Engineer: The target is a LuxR family transcriptional regulator: MIRICIVEDQTLVRQGLRSMLALAGDMTVVAEAENGEQALVTVPDACPDVLLLDYRMPRLDGLGVLRALAERAQAHGTPLVPTLILTTFDDDELLLSAVQLGAKGYLLKDVDLPVLLQAIRTVAGGGRWLQPTLTDQVQRGLDELRPQREDETEIRILLTSREQEVLRLIAGGFNNREIAGLTTTTEGTIKGYVSNILSKLGVRDRTRAVLKAVECRLL

The starting design is a 94-residue minibinder: SEVEFFREMARYMRESGGHYVGLFAFILVAEKELEKLRDDPRFARLLERVRRLKDELLEAQKHRGSPSYRRRKREIAREFLRIQEEALEVARSR

Here is the predicted structure of the unmutated complex.
């Protein structure tokens, strides 16, 4: 029985999530919070297996909750609760920040029931739920904004195969330690790849590297 | 009250344009509220319509990612909004 905590400020949305999860025979909602401030007490007290955390909330938003929970976990030497962020993809930089703080994945608020249940089971089992949801919605949003690209081939030539692999993992929301593990190398080596990628793309930070990569269709 | 509930549900459905994350969730919530009211035959008929939409959406979700799925989801959302508006009218007439 997977124990779930829901943090969502809109009553109808929170009730709907509870009703959807009740259809799964392997899940139970053990606690709910209506705002970020309540979440800081409710989530640690409930000790859930998975946290469903709304990103946009007044005053203390989902990033603020996640940051506070991560700081508490660090101070106590305990793992951060496995967290799935609920989002509309209004702010890609905030999404990357949440993953960097240790969120295990993202779900779009317009998620179908089978996808919601699969994401929860994956995260409860120790996995991550990022790439299918992020890729679909980020690609769609950026395709609507992107001009025709003529220099895609030039950028691919400049990046080595290993640099392209690392860039795809950066776009997947993995930190340098995680990328090092996935590529069977060291965090220091990955830091060097990231520095080279930023230089070759002509951007100042990881978030802009991801945006440039999507713009130039490198992912 | 049922008037307040159906007013708020219809408002959410109108503002979302039928694409809000909560379509299946809102169908479930509306089903539960209509179940409480099913002694009234007018609400009982609306409940049966909501249950049909629930089944239709579950079936449509087997084909997610297709243009036909997106079209079908919008059709279901429009009918659900109509049901909420009818439920509001029934609630106001009691």
């Amino acid at each position: 029985m997977i124990r779930i905590c829901i943090v969502e400020d809109q009553t109808l949305v929170r009730q709907g999530l509870r009703s959807m999860l009740a259809l799964a025979g392997d899940m139970t909602v053990v606690a709910e919070a209506e705002n970020g401030e309540q979440a800081l007490v409710t989530v640690p007290d409930a000790c859930p297996d998975v946290l469903l955390l709304d990103y946009r909330m007044p005053r203390l938003d989902g990033l603020g909750v996640l940051r506070a929970l991560a700081e508490r976990a660090q101070a106590h030497g305990t793992p951060l609760v496995p967290t799935l962020i609920l989002t509309t993809f209004d702010d890609d930089e905030l999404l990357l920040s949440a993953v960097q703080l240790g969120a295990k994945g993202y779900l779009l608020k317009d998620v179908d029931l089978p996808v919601l249940l699969q994401a929860i089971r994956t995260v409860a089992g120790g996995g991550r739920w990022l790439q299918p949801t992020l890729t679909d919605q980020v690609q769609r949003g950026l395709d609507e904004l992107r001009p025709q690209r003529e220099d895609e081939t030039e950028i691919r030539i400049l990046l080595t195969s290993r640099e392209q692999e690392v860039l795809r993992l950066i776009a997947g929301g993995f930190n340098n330690r995680e990328i090092a593990g996935l590529t069977t190398t060291t965090e220091g080596t990955i830091k060097g790849y990231v520095s080279n990628i930023l230089s070759k793309l002509g951007v100042r930070d990881r978030t802009r590297a991801v945006l440039k990569a999507v713009e130039c269709r490198l992912l | 009250s049922e008037v307040e509930f159906f007013r708020e549900m219809a408002r959410y459905m109108r503002e979302s344009g039928g694409h809000y994350v909560g379509l299946f969730a809102f169908i479930l919530v509306a089903e539960k509220e209509l179940e409480k009211l099913r002694d009234d035959p007018r609400f009982a008929r609306l409940l049966e319509r909501v249950r049909r939409l629930k089944d239709e959406l579950l079936e449509a979700q087997k084909h997610r990612g297709s243009p036909s799925y997106r079209r079908r989801k919008r059709e279901i959302a429009r009918e659900f909004l109509r049901i909420q508006e009818e439920a509001l009218e029934v609630a106001r007439s009691r």

Where is the site?

Analyst: It spans the target's helical residues Leu12, Val13, Gln15, Gly16, Leu17, Ser19, Met20, Leu23, Leu113, Pro114 and Val115, plus Gln10, Thr88, Lys109, Asp110 and Asp112 in loops. All structures and binding outcomes here are computed, and none has been measured.

Engineer: The start, our incumbent, has no reliable pose, so its contacts are unknown. Which way do loop edits Y20H and V21W, with L28Y in helix 2, shift affinity?

Analyst: Downward, by prediction. This variant also lacks a reliable pose, so contacts cannot say why.

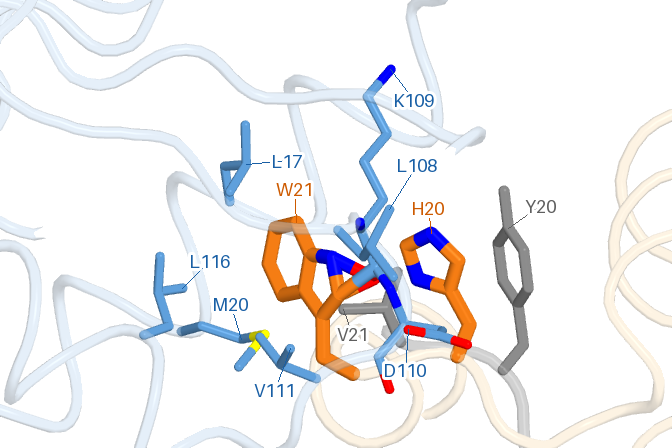
V21W and Y20H near target Met20 and Lys109, with old side chains gray, new ones orange and target residues blue. These views use one predicted model apiece and draw its polar contacts as dashes; the text goes by what most predictions agree on, which may be fewer bonds.

Engineer: Would F26L, in helix 2, make binding worse or better?

Analyst: Neither, as modelled. The pose stays uncertain with the smaller side chain, and the start remains the incumbent.

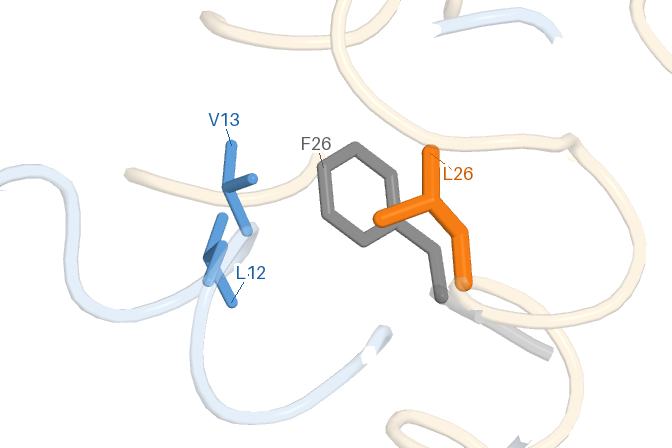
F26L beside target Leu12 and Val13.

Engineer: Is combining Y12R, F24Y and Y69W, in helices 1, 2 and 4, an improvement or a regression?

Analyst: A predicted regression, with no dependable pose to explain it.

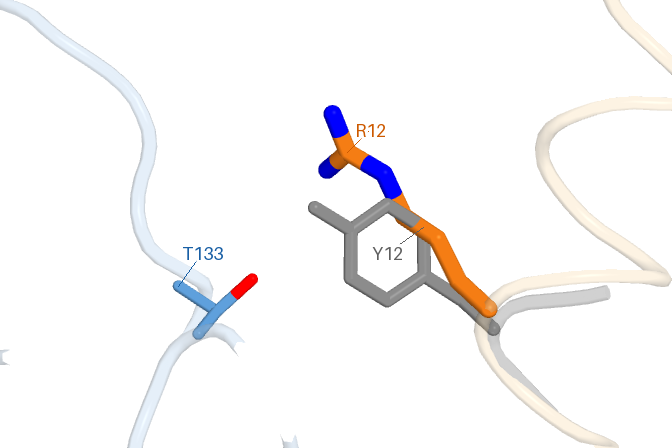
Y12R near target Thr133, with the old binder laid onto the new pose.

Engineer: With F24L and, in helix 3, L58Y, does the binder hold less or more avidly?

Analyst: Less avidly, the predictions say. Its placement is still unresolved, and neither edit can be singled out.

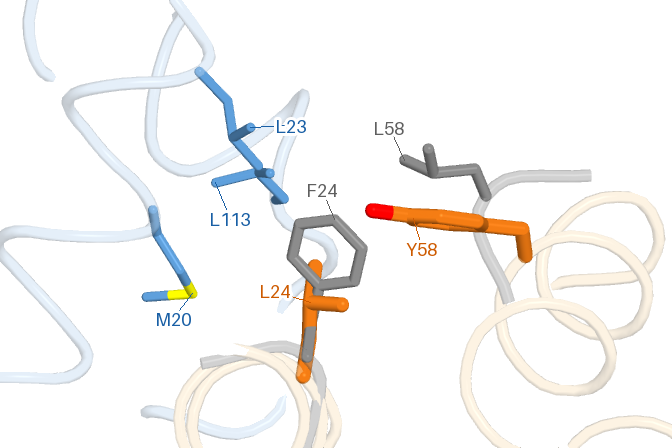
F24L and L58Y with target Met20, Leu23 and Leu113.

Engineer: Pair F24L with the loop edit G22P instead. Does that retain, exceed or fall short of the incumbent's binding?

Analyst: It is predicted to exceed it, and both edits carry forward. A credible pose emerges, with binder Pro22 against target Lys109 and binder Leu24 against target Met20 and Leu113. Proline may stiffen the loop while leucine fits the hydrophobic patch, though the previous variant shows that F24L guarantees no gain.

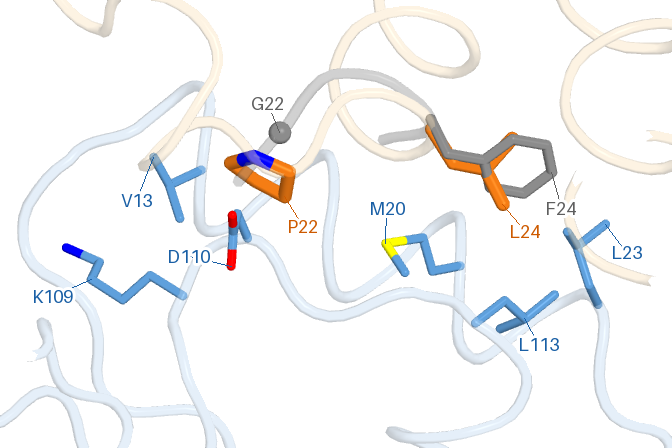
F24L and G22P with target Met20, Lys109 and Leu113.

Engineer: Binder Tyr20 rests on target Thr88, and binder Phe26 on target Leu12. Suppose Y20G and F26L are introduced. What happens?

Analyst: Computed binding improves, making this the incumbent. Gly20 only grazes target Lys109 and Asp110, while target Leu12 is just brushed by Leu26 and loses binder Phe5. These sparser contacts do not explain the gain.

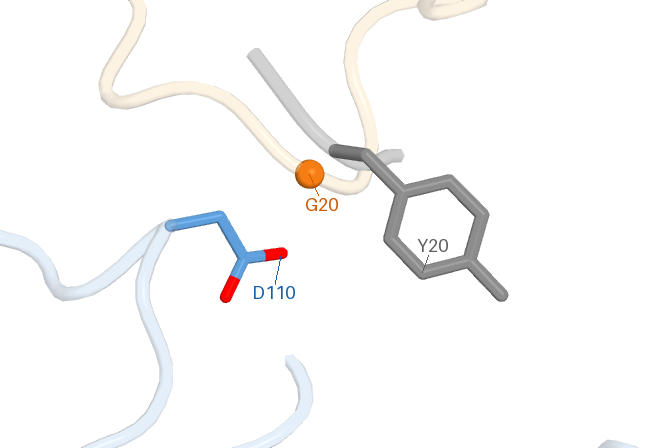
Y20G near target Asp110, with the old binder laid onto the new pose.

Engineer: Binder Leu58 just brushes target Leu113. Which way does L58G move affinity?

Analyst: Predicted affinity drops. Gly58 has no stable target contact. Binder Phe5 regains target Leu12, but binder Gln61 and Arg64 lose target Asp112 and Val115, respectively. Glycine may loosen helix 3 and so unsettle those neighbors.

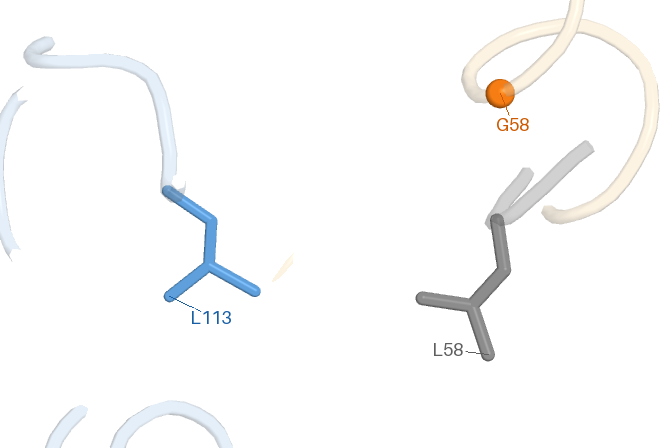
L58G beside target Leu113.

Engineer: Binder Leu28 lies against target Ser19, Met20 and Leu23. Would L28R bind worse or better?

Analyst: Far worse in the prediction, with no trustworthy pose left. A charged arginine probably suits this largely nonpolar patch poorly.

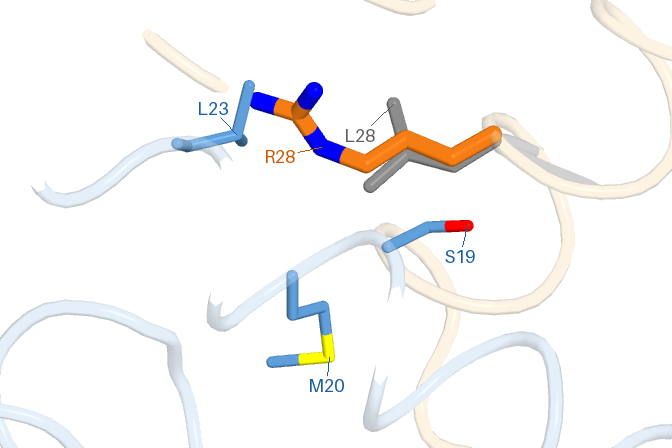
L28R with target Ser19, Met20 and Leu23, the variant overlaid on the earlier pose.

Engineer: Binder Tyr12 hydrogen-bonds to target Gln10 and packs against it, Leu12 and Val13. Binder Leu24 meets target Met20 and Leu113. Is Y12H with L24F an improvement or a regression?

Analyst: A modelled regression. His12 scarcely reaches target Gln10 and Val13, and Phe24 trades target Met20 for Leu23. Binder Phe5 gains target Leu12, while binder Gln61 loses target Pro114. Poorer packing at either edited position could be responsible.

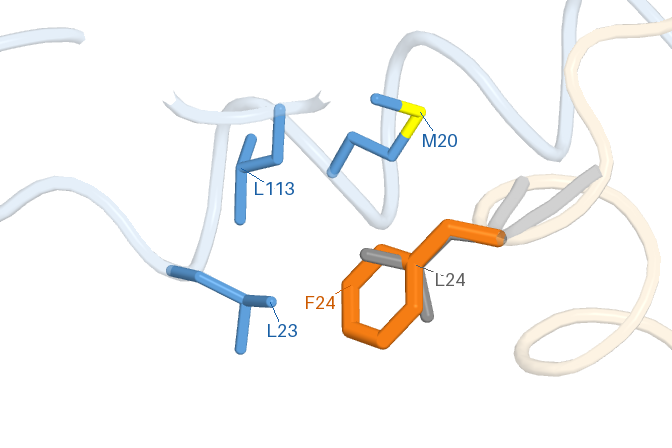
L24F with target Met20, Leu23 and Leu113, the old binder overlaid on the new pose.

Engineer: Take Y12L alone, replacing that same tyrosine. Does it retain, exceed or fall short of the incumbent's binding?

Analyst: It exceeds it by a wide predicted margin and is kept. The leucine packs against target Leu12 and Val13, giving up the hydrogen bond. Binder Phe5 and Glu8 also settle onto target Leu12, and binder Lys73 gains a salt bridge to target Asp110, though binder Leu28 loses target Leu23. A compact, fully nonpolar side chain may seat helix 1 better than tyrosine or histidine.

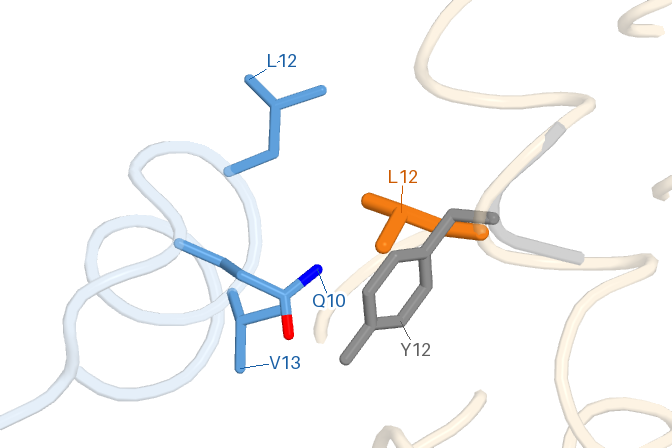
Y12L with target Gln10, Leu12 and Val13, the old binder overlaid on the new pose.

Engineer: Binder Leu24 still meets target Met20 and Leu113, and binder Tyr69 packs against and hydrogen-bonds to target Asp112. What happens with L24F and Y69R?

Analyst: Binding is expected to weaken sharply, although Arg69 forms a salt bridge with target Asp112 and Phe24 adds target Leu23. Binder Pro22 shifts from target Met20 and Lys109 to Val13. Phenylalanine's bulk may displace the loop, or the tyrosine ring may be missed.

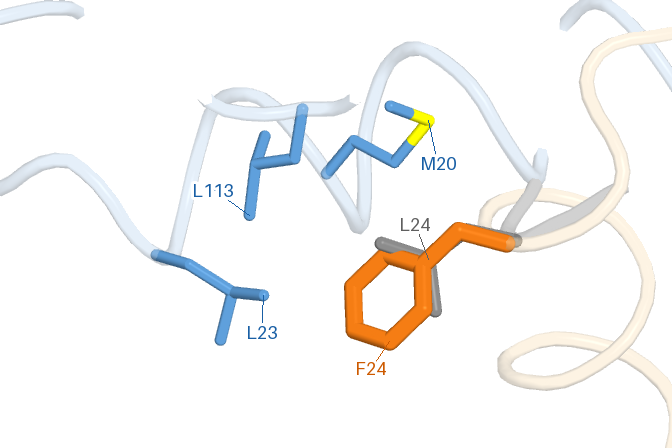
L24F among target Met20, Leu23 and Leu113.

Engineer: Binder Glu15, in helix 1, grazes target Gln10. Gln61, in helix 3, hydrogen-bonds to target Asp112 and touches Pro114, while the binder's loop residue Arg64 rests on target Val115. Which way do E15I, Q61M and R64K shift affinity?

Analyst: Steeply downward, as computed. The pose becomes uncertain, so the loss cannot be traced to any one contact.

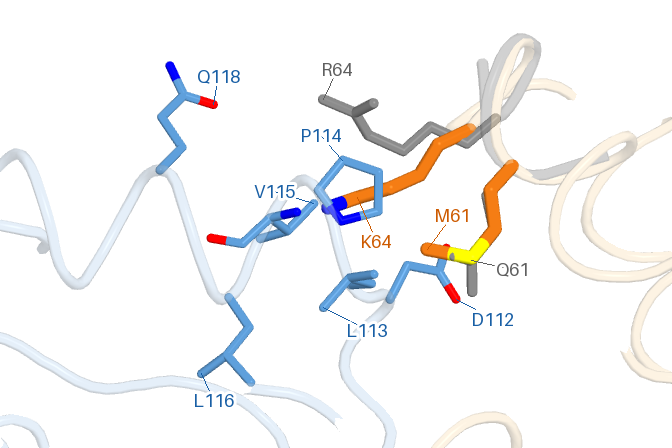
Q61M and R64K near target Asp112, Pro114 and Val115, the variant overlaid on the earlier pose.

Engineer: In helix 4, Arg70 lies against target Arg140 and forms a salt bridge with Asp143. Binder Lys73 pairs with target Asp110 and Asp112. Would R70N with K73H be worse or better?

Analyst: Worse, by prediction. Asn70 holds no lasting contact, and His73 only skims target Asp112. Losing positive charge opposite these aspartates is the likely cost.

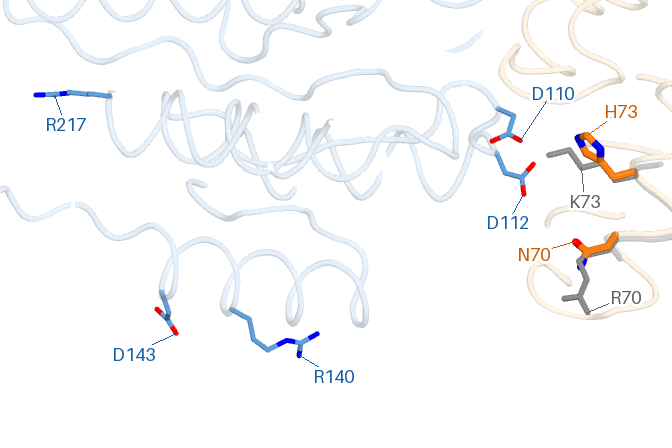
R70N and K73H with target Asp110, Asp112, Arg140 and Asp143.

Engineer: The binder's loop residue Val21 touches target Val13, and its Ala25, in helix 2, sits against target Gly16 and Met20. Is V21I with A25L an improvement or a regression?

Analyst: A large predicted regression, leaving no reliable pose. Both edits add bulk, and crowding where the helices meet is a plausible cause.

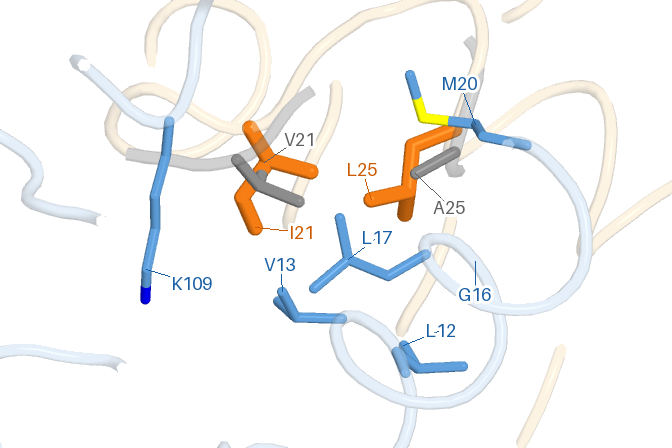
A25L and V21I with target Val13, Gly16 and Met20.

Engineer: Binder Gly20 grazes target Thr88 and Lys109, while Ala25 and Gln61 keep the contacts described. Does a variant with G20S, A25G and Q61M bind less or more avidly?

Analyst: More avidly, as modelled, so all three carry forward. Ser20 packs against target Thr88, Gly25 lightly touches target Gly16, Ser19 and Met20, and Met61 rests on target Asp112 without the hydrogen bond. Binder Pro22 moves onto target Val13 and Leu17, and binder Leu26 onto target Leu12, while binder Val21 loses target Val13. The loop and helix 2 may settle more snugly, but no single edit can take the credit.

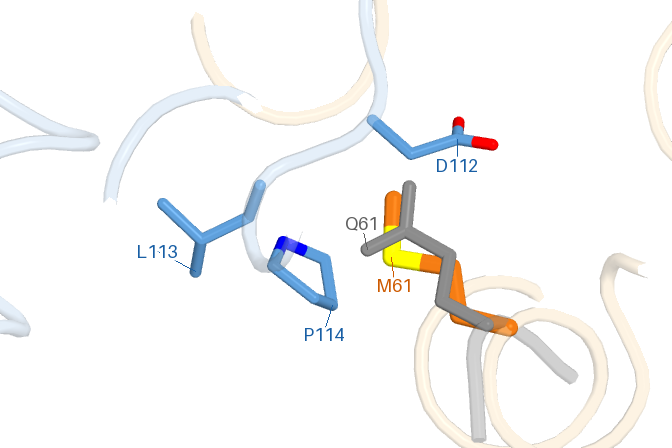
Q61M beside target Asp112, Leu113 and Pro114.

Engineer: Binder Phe5, in helix 1, leans on target Leu12. Suppose F5P is introduced. What follows?

Analyst: Predicted binding weakens, so Phe5 stays. Pro5 hardly reaches target Leu12, and binder Leu12 loses target Val13. Proline removes the aromatic surface and probably disturbs the helix.

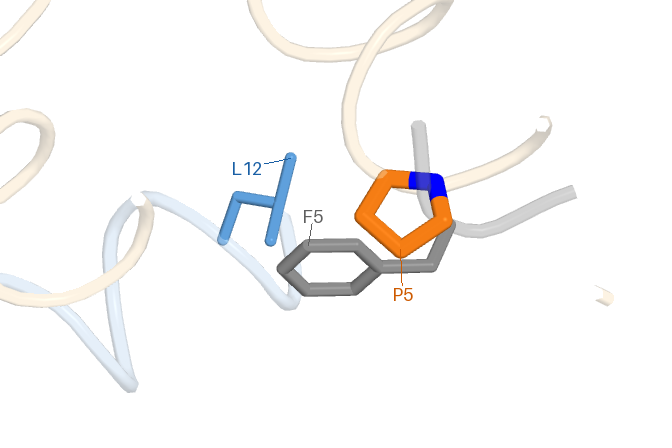
F5P beside target Leu12.

Engineer: Which design ranks best overall?

Analyst: The one carrying Y12L, Y20S, G22P, F24L, A25G, F26L and Q61M. It has a confidently modelled interface and is predicted to bind far better than the start: SEVEFFREMARLMRESGGHSVPLLGLILVAEKELEKLRDDPRFARLLERVRRLKDELLEAMKHRGSPSYRRRKREIAREFLRIQEEALEVARSR

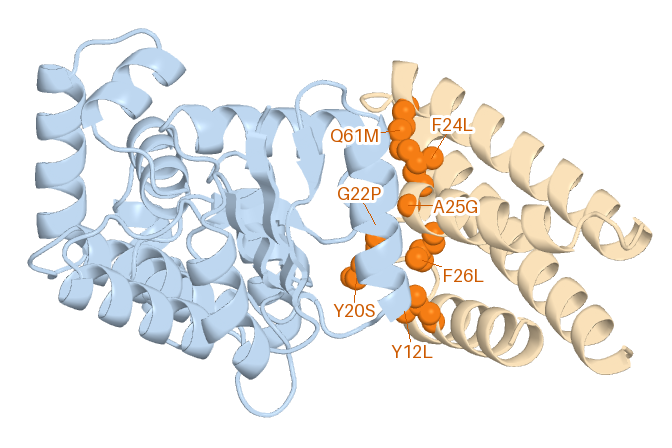
The final complex, with the target pale blue, the binder pale orange and side chains that differ from the start as orange spheres.

Engineer: What does this target want from a binder?

Analyst: The predictions favor closely fitted nonpolar packing. Binder Phe5, Met9, Leu12 and Leu26 gather around target Leu12, with leucine at binder position 12 giving the clearest single gain. Binder Leu24 and Leu28 cover the patch around target Met20. They also favor Pro22 and small residues at binder positions 20 and 25, though that evidence comes from combined edits. Opposite target Asp110 and Asp112, they favor keeping binder Tyr69 for hydrogen bonding and Lys73 for positive charge.

On the binder, they disfavor arginine at 28, proline at 5 and glycine at 58. Less certainly, since those edits come in groups, they warn against aromatic rings at 24, extra bulk at 21 and 25, and removing the charges at 70 and 73.